# Antibody edits at a charged site on a cupin barrel

The target, a Cupin 2 conserved barrel domain protein from Caldicellulosiruptor, presents a site where acidic and basic side chains crowd around a few hydrophobic ones. An antibody Fv must cover this surface while replacing the water that solvates its charges. All structures and outcomes here are computed predictions, untested by experiment.

Target sequence: MPKRNIKEEPVMFGDPGFSSWGIAYYKKGQKNIVERHTHDCDEYYFVLEGKLKVTSEDKEYILEKGDMLWTKMGDFHEIVEALEDTTMFWLEGPLMGKRRKGHQYEL

Starting Fv: VH: EVQLVESGGGLVQPGGSLRLSCAASGFTLSEWYMSWVRQAPGKGLEWVSVILPSGSTKYADSVKGRFTISRHNSKNTLYLQMNSLRAEDTAVYYCARGTYKMGVWGQGTTVTVSS VL: DIVMTQSPSFLSASVGDRVTITCRASQGIYRYSVAWYQQKPGKAPKLLIYAGSRLQSGVPSRFSGSGSGTEFTLTISSLQPEDFATYYCQQVDSNYRSTFGQGTKLEIK

Backbone model:
């Protein structure tokens, strides 16, 4: 399951070796934020505040404060819309020594 | 139990219309990408159409303008409206859940377009 | 659209053999957009491999997928009698458009 909520299940969700991380802010009503893509690594989203509509593994999810999304290498995912002003911490990796390519739409 | 069941196939003349149904159970259909895939007799698989959770749709070039994918959320059912049917549309039509990871398929329904 | 060309079209092999089926894309594609399906007569396709090399739940570990660029392979490490079927590769692009290979019919014997 790519969506998790730590208040419901306070366990370790993954064991990430990561290469980069950041904080993103999206304004309420912002749409088509990140087009459907895949990564050459795992990626994790953590919603710190707000409400975000995403897709992962061909399924739509609503992420709220305290929710996480774990997308494994090769899983297609998308950030569709910010339903509220949203602050999100993200991290990704490992790249296993490979060159960074970023978002993978097509080769 | 996750299940998809197609219906509505049959014999139709060229230029005719049919509507296929795909009843979903065990999951909420509107939360998923849902696809139609067809297979002509003795031939391989051909992607036909997809509907996104947002309601956006995409079509193969061979059916664009003639086929319409849709869903009815309260009935948990996917549809394929097929208009202006041609002999080359003769196939078994499958509904499938997903796009790159189509792990759930219906049994298929047969459409025959013949004079 | 991206054309996926499979080879061979027909393959005859014995139980226990290692079998390789190749799918070639008409242009370079990202390997994670590739999936493989098995189809037996009168049945719907069954997903084996997705995202290039990830094994679908419940699929035996003798099946594996690999490749990059334009060439992708499905390998069966030790052929079993129940593996008699037709096999298809698939790619899906970022616009949700998909294409399948023409299929490879695998006969046991």
């Amino acid at each position: 399951m790519p969506k998790r909520n730590i208040k419901e299940e306070p366990v370790m969700f993954g064991d990430p070796g990561f290469s980069s991380w950041g904080i993103a802010y999206y304004k309420k009503g912002q749409k088509n934020i990140v087009e459907r893509h895949t990564h050459d690594c795992d990626e994790y989203y953590f919603v710190l505040e707000g409400k975000l509509k995403v897709t992962s593994e061909d399924k739509e999810y609503i992420l709220e404060k305290g929710d996480m999304l774990w997308t494994k290498m090769g899983d297609f995912h998308e950030i569709v819309e910010a339903l509220e002003d949203t602050t999100m911490f993200w991290l990704e990796g490992p790249l296993m020594g490979k060159r960074r390519k970023g978002h993978q739409y097509e080769l | 139990e996750v299940q998809l069941v197609e219906s509505g196939g049959g014999l139709v003349q060229p230029g005719g219309s049919l509507r296929l149904s795909c009843a979903a159970s065990g999951f909420t259909l509107s939360e998923w990408y849902m696809s139609w895939v067809r297979q002509a007799p003795g031939k391989g698989l051909e992607w036909v159409s997809v509907i996104l959770p947002s309601g956006s749709t995409k079509y193969a070039d061979s059916v664009k303008g003639r086929f319409t994918i849709s869903r009815h959320n309260s009935k948990n059912t996917l549809y394929l409206q097929m208009n202006s049917l041609r002999a080359e549309d003769t196939a078994v039509y499958y509904c499938a859940r997903g796009t790159y990871k189509m792990g759930v398929w219906g049994q298929g329904t047969t459409v025959t377009v013949s004079s | 659209d991206i054309v996926m060309t499979q080879s061979p079209s027909f393959l005859s092999a014995s139980v226990g053999d290692r079998v390789t089926i190749t799918c070639r894309a008409s242009q370079g594609i990202y390997r994670y957009s590739v999936a493989w399906y098995q189809q037996k007569p009168g049945k719907a396709p069954k997903l084996l491999i997705y995202a290039g090399s990830r094994l679908q739940s419940g699929v035996p570990s003798r099946f594996s997928g690999s490749g990059s660029g334009t060439e992708f392979t499905l390998t069966i490490s030790s052929l079993q009698p129940e593996d008699f079927a037709t096999y298809y590769c698939q790619q899906v692009d970022s616009n949700y458009r998909s294409t399948f290979g023409q299929g490879t019919k695998l006969e046991i014997k």

Numbering is sequential along each chain. Each trial is compared with the parent, the best design up to that point.

Trial 1. Heavy-chain Tyr100Asp with light-chain Tyr32Gly/Arg54Phe/Tyr96Trp is disfavored by the calculation. In CDR-H3, Tyr100 lies against target Glu57, Asp58, Asp75 and Phe76. Its replacement gains a salt bridge to target Arg36 but sits near the like-charged Asp58, a probable cost. Gly32 gives up contact with target Thr38, Met73 and Gly74, Phe54 loses a salt bridge to Asp75, and Trp96 still meets Arg36. The pose also shifts, further blurring individual effects.

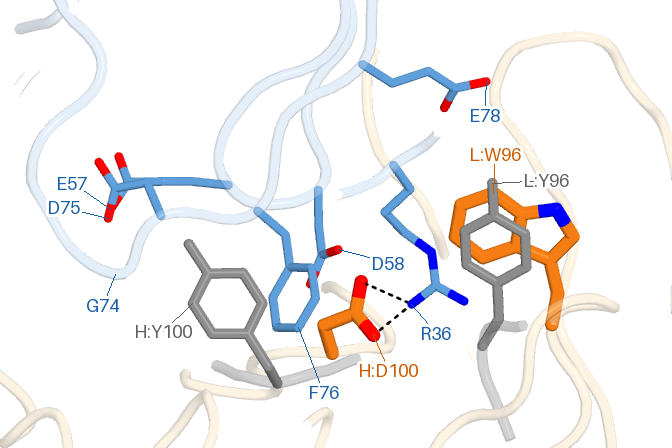
Heavy-chain Tyr100Asp and light-chain Tyr96Trp near target Arg36, Asp58 and Phe76, with old side chains gray, new ones orange and target residues blue. In every panel, a dashed line is a polar contact in that particular model; the discussion ignores those that don't recur across predictions.

Trial 2. With light-chain Ile29Ser/Asp93Glu, predicted affinity is higher. Asp93 in CDR-L3 sits against target Glu106, whereas Glu93 leaves that like charge and makes a backbone hydrogen bond to target Arg36, as does neighboring Ser94. Ser29 remains peripheral, and light-chain Arg31 gains contact with target Tyr105 and Glu106. Relief of repulsion is a plausible explanation. Both edits are carried forward.

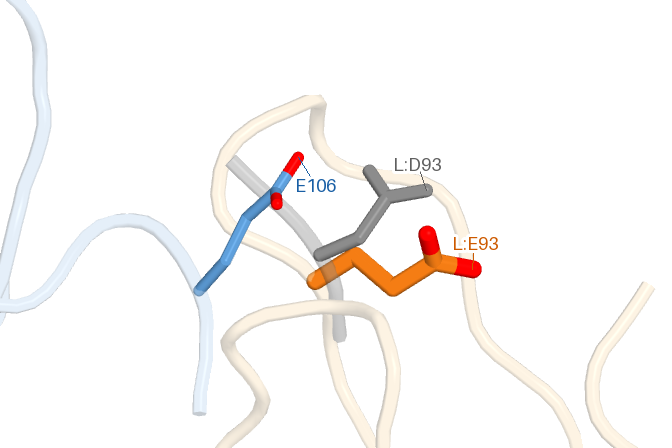
Light-chain Asp93Glu beside target Glu106.

Trial 3. Heavy-chain Thr99Leu with light-chain Ser94Asp is predicted to diminish binding. Leu99 keeps a backbone hydrogen bond to target Asp58 but lacks the hydroxyl that bonded to Arg36 and Asp58. Heavy-chain Tyr33 also loses its hydrogen bond to target Glu78. Asp94 retains the backbone bond to Arg36 and reaches Phe76, though its charge may suit this acid-rich site poorly.

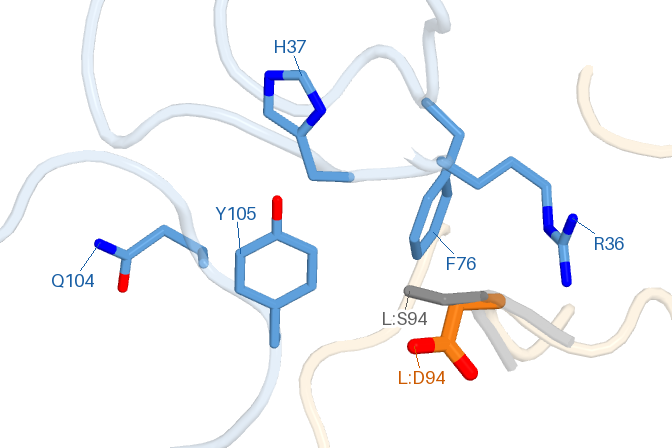
Light-chain Ser94Asp near target Arg36 and Phe76.

Trial 4. Heavy-chain Gly98Arg with light-chain Tyr32Ser is strongly disfavored by the calculation. The variant cannot be placed reliably on the target. In the parent, Gly98 just grazes target Asp58 and Tyr32 has no persistent contact, so lost contacts explain little. Arginine may be too bulky for the base of CDR-H3.

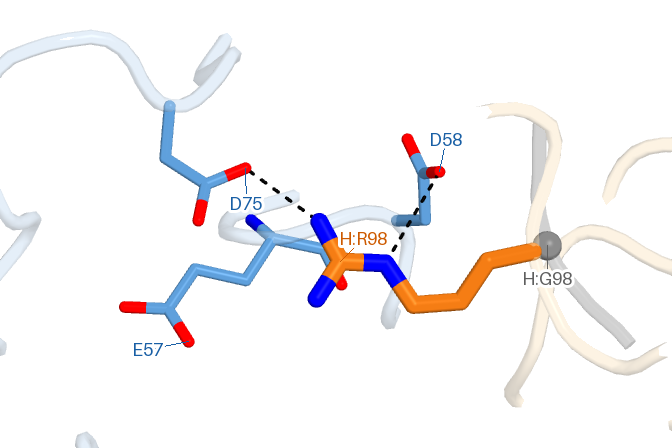
Heavy-chain Gly98Arg near target Glu57, Asp58 and Asp75.

Trial 5. Heavy-chain Trp32Glu/Thr99Tyr is predicted to be highly deleterious. Again, no dependable binding geometry emerges. Trp32 in CDR-H1 covers target Asp58 and Lys59, so glutamate would replace a broad ring with a negative charge beside an aspartate. Tyr99 could also crowd the approach to Asp58.

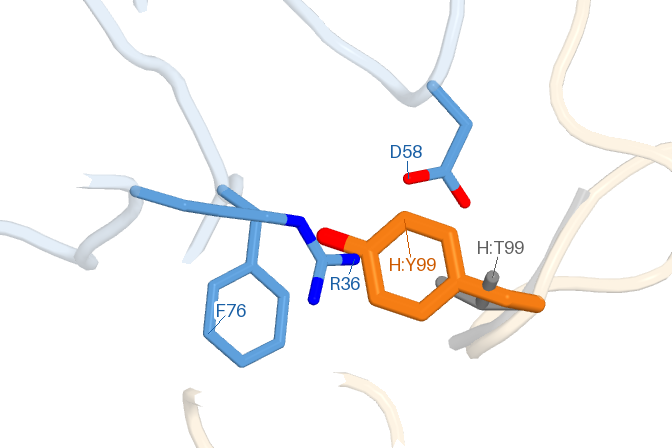
Heavy-chain Thr99Tyr, with the variant laid onto the parent's pose, near target Arg36, Asp58 and Phe76.

Trial 6. Heavy-chain Thr99Leu with light-chain Tyr30Asn/Arg54Gln/Ser94His makes the modelled interaction stronger. His94 adds a side-chain hydrogen bond to target Arg36 while keeping the backbone one, and heavy-chain Tyr100 now bonds to Arg36 too. Asn30 meets target Phe76, where Tyr30 only brushed Leu107. Gln54 gives up the salt bridge to target Asp75 but removes a positive charge beside Lys72. Leu99 sheds the same bonds as in trial 3, so the accompanying edits probably make the difference. All four are carried forward.

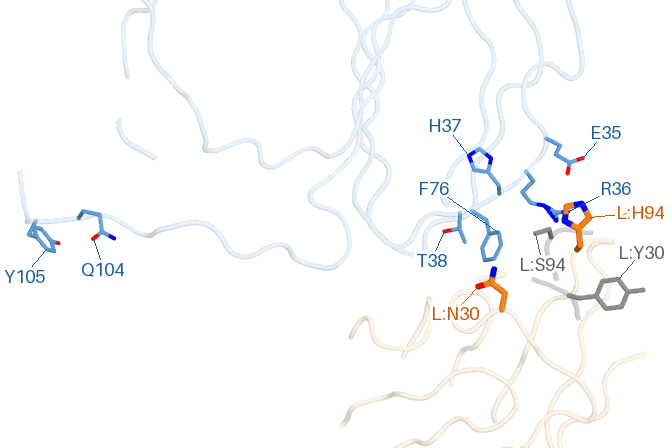
Light-chain Ser94His/Tyr30Asn near target Arg36, Thr38 and Phe76.

Trial 7. For heavy-chain Trp32Tyr/Tyr100Val with light-chain Asn95Asp/Tyr96Gly, predicted affinity is much lower. Val100 holds target Asp58 but reaches neither Arg36 nor Phe76. Asp95 and Gly96 lose touch with Arg36, and light-chain His94 loses its hydrogen bonds to it. Heavy-chain Tyr32 keeps target Lys59 but not Asp58. Dismantling the enclosure around Arg36 is the likeliest cause.

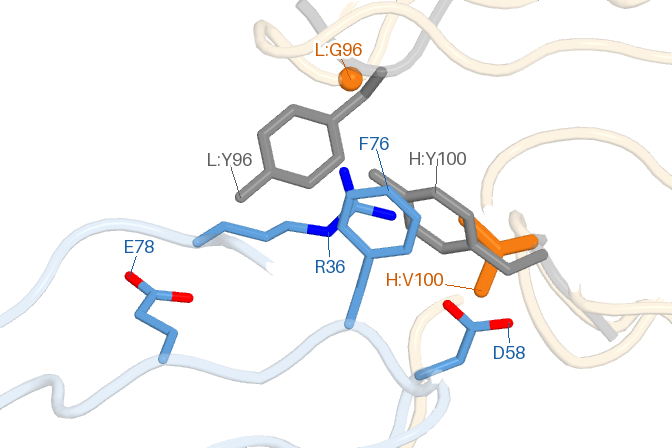
Heavy-chain Tyr100Val and light-chain Tyr96Gly near target Arg36, Asp58 and Phe76.

Trial 8. The modelled interaction gets weaker with heavy-chain Ser54Thr and light-chain Ser33Thr. Heavy-chain position 54 stays clear of the target with either residue. Thr33 in CDR-L1 touches target Phe76 as serine does, but light-chain Asn30 loses that ring. The added methyl group may disturb the loop's fit.

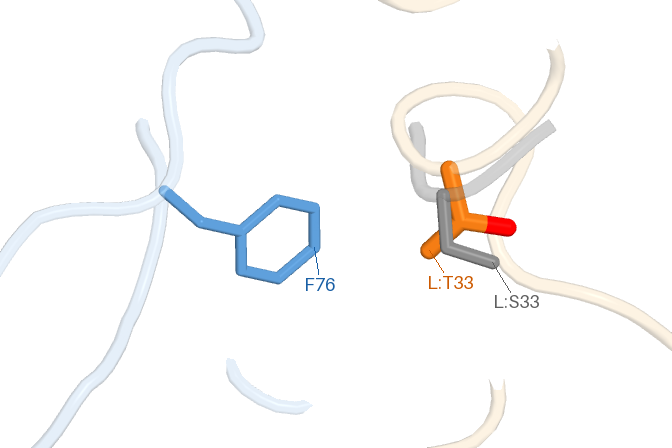
Light-chain Ser33Thr against target Phe76.

Trial 9. Heavy-chain Lys58Tyr with light-chain Tyr50Trp is predicted to boost binding. Framework Tyr50 only skims target Glu57, whereas the larger indole lies across Glu57, Lys72 and Asp75, and light-chain Gln54 gains contact with Lys72. A broad, neutral ring can cover mixed charges without repelling either kind. Heavy-chain position 58 has no persistent contact before or after, making Trp50 the likelier contributor. Both edits are carried forward.

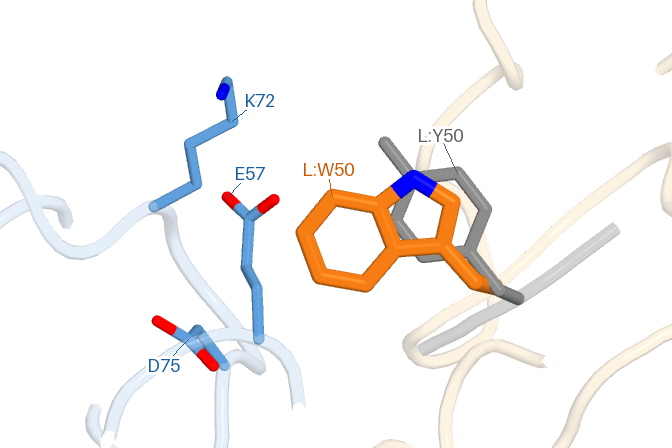
Light-chain Tyr50Trp beside target Glu57, Lys72 and Asp75.

Trial 10. Heavy-chain Glu31His/Tyr33Leu with light-chain Tyr32Thr/Ser33Arg lowers predicted affinity. Light-chain Tyr32 by now spans target Thr38, Asp40, Met73, Gly74 and Phe76, and threonine holds none of them. His31 forfeits the salt bridge to target Lys59, while Leu33 preserves the contacts with Asp58. Arg33 gains a hydrogen bond to the target His39 backbone, apparently too little compensation.

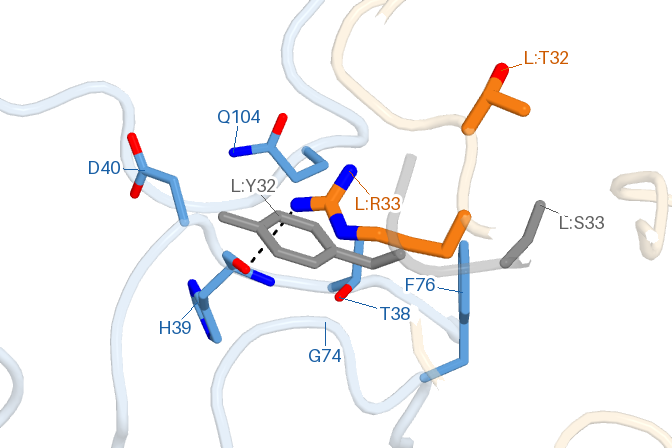
Light-chain Tyr32Thr/Ser33Arg near target Thr38, His39, Asp40 and Phe76, with the parent laid onto the new pose.

Trial 11. Heavy-chain Pro53Asn with light-chain Gly28Tyr makes the modelled interaction much weaker. Asn53 stays against target Glu60 and adds a hydrogen bond to it. Tyr28 finds no lasting partner, and light-chain Tyr32 loses target Asp40. These contacts do not explain so large a drop; proline and glycine may instead be needed to shape their loops.

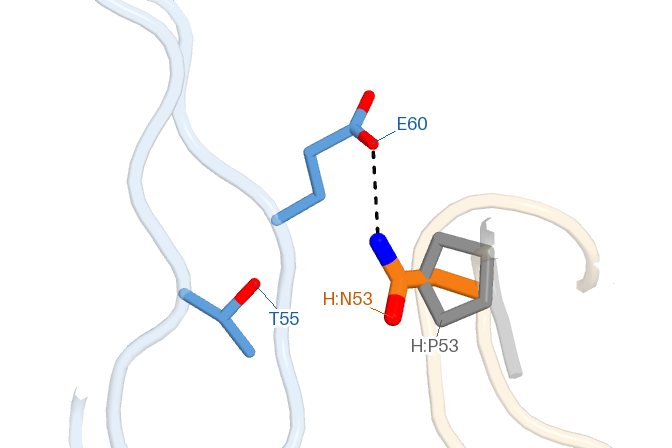
Heavy-chain Pro53Asn near target Thr55 and Glu60.

Trial 12. Light-chain Tyr32Phe/Ala51Gln is predicted to diminish binding sharply. Without the hydroxyl, Phe32 keeps target Met73, Gly74 and Phe76 and reaches Leu107, but leaves the polar Thr38 and Asp40. Gln51 meets target Gly74 as alanine does, yet neighboring Trp50 loses Lys72 and Asp75, and Gln54 loses Lys72. The longer side chain may push CDR-L2 away from the surface.

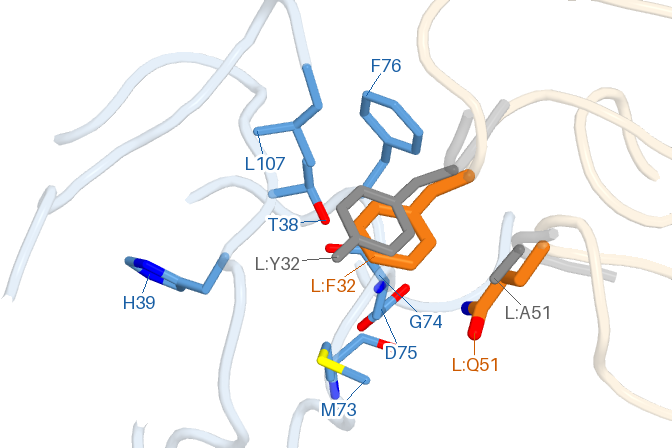
Light-chain Tyr32Phe/Ala51Gln near target Thr38, Met73, Gly74 and Phe76.

Trial 13. The calculation disfavors heavy-chain Tyr100Met with light-chain Tyr32Leu. Met100 still contacts target Arg36, Asp58 and Phe76 but loses the hydrogen bond to Arg36, and the side-chain bond from light-chain His94 goes too. Leu32 retains only a glancing contact with Phe76. Hydrophobic bulk alone seems a poor substitute for these tyrosines.

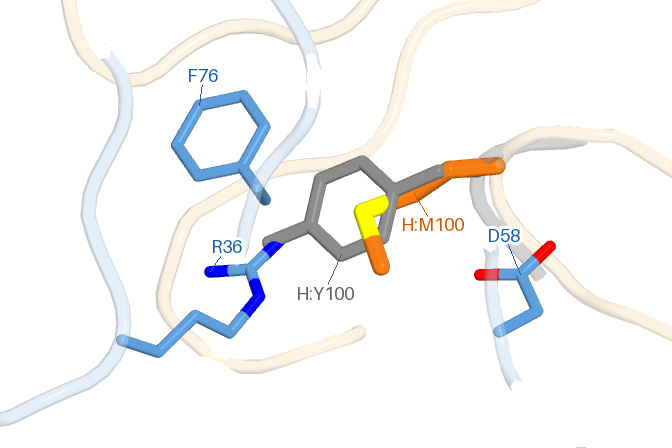
Heavy-chain Tyr100Met among target Arg36, Asp58 and Phe76.

Trial 14. Heavy-chain Tyr33His/Pro53Gly is predicted to be deleterious. His33 preserves the backbone pairing and contact with target Asp58. Gly53 largely withdraws from target Glu60, although heavy-chain Ser54 gains a backbone hydrogen bond there. As in trial 11, losing proline's rigidity may carry a cost.

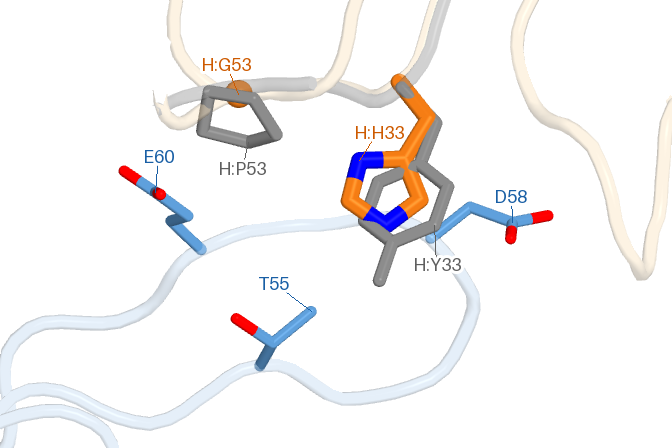
Heavy-chain Tyr33His/Pro53Gly near target Thr55, Asp58 and Glu60.

Trial 15. With light-chain Tyr32Ser/His94Ser, predicted affinity is lower. Ser32 reduces tyrosine's broad footprint to a faint contact with target Phe76, and light-chain Asn30 also leaves that ring. Ser94 keeps the backbone hydrogen bond to target Arg36 but loses the side-chain one. Both losses plausibly contribute.

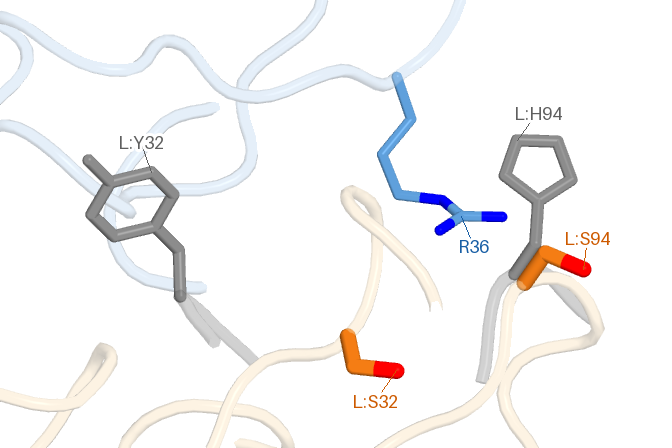
Light-chain Tyr32Ser/His94Ser with target Arg36, with the parent laid onto the new pose.

The best design overall comes from trial 9 and carries heavy-chain Lys58Tyr/Thr99Leu and light-chain Ile29Ser/Tyr30Asn/Tyr50Trp/Arg54Gln/Asp93Glu/Ser94His. Its interface is modelled with confidence, and its predicted affinity is far higher than that of the starting Fv.

Final Fv: VH: EVQLVESGGGLVQPGGSLRLSCAASGFTLSEWYMSWVRQAPGKGLEWVSVILPSGSTYYADSVKGRFTISRHNSKNTLYLQMNSLRAEDTAVYYCARGLYKMGVWGQGTTVTVSS VL: DIVMTQSPSFLSASVGDRVTITCRASQGSNRYSVAWYQQKPGKAPKLLIWAGSQLQSGVPSRFSGSGSGTEFTLTISSLQPEDFATYYCQQVEHNYRSTFGQGTKLEIK

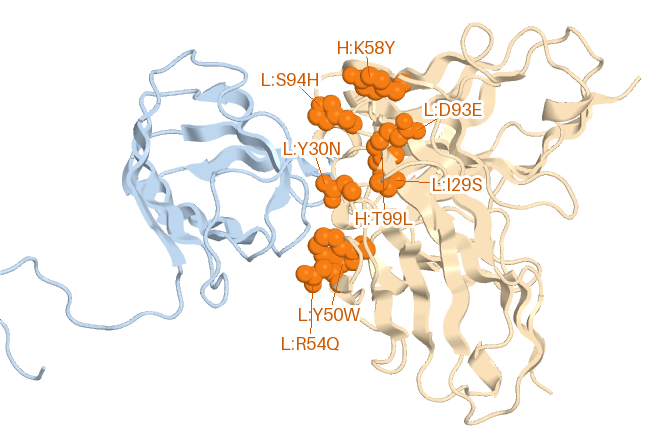
The final complex, with the target pale blue, the binder pale orange and side chains that differ from the start as orange spheres.

Because every trial combines edits, preferences at single positions remain inferences. The predictions favor a heavy chain that grips target Glu57 through Glu60. Backbone hydrogen bonds from residues 33 and 99 to 101 converge on Asp58, Glu31 and Lys101 pair with target Lys59 and Glu57, Trp32 supplies aromatic cover, and a rigid Pro53 rests against Glu60.

Around target Arg36, the predictions favor rings, particularly those able to hydrogen bond: heavy-chain Tyr100 and light-chain His94, supported by Tyr96. Elsewhere on the light chain, they favor tyrosine at 32 for the partly polar patch around target Thr38 and Phe76, tryptophan at 50 over Glu57, Lys72 and Asp75, and small residues at 33 and 51.

They disfavor designs that put acids next to target Asp58 or Glu106, add bulk at heavy-chain Gly98 or light-chain Gly28, replace heavy-chain Pro53, or strip the ring or hydroxyl from heavy-chain Tyr100 or light-chain Tyr32.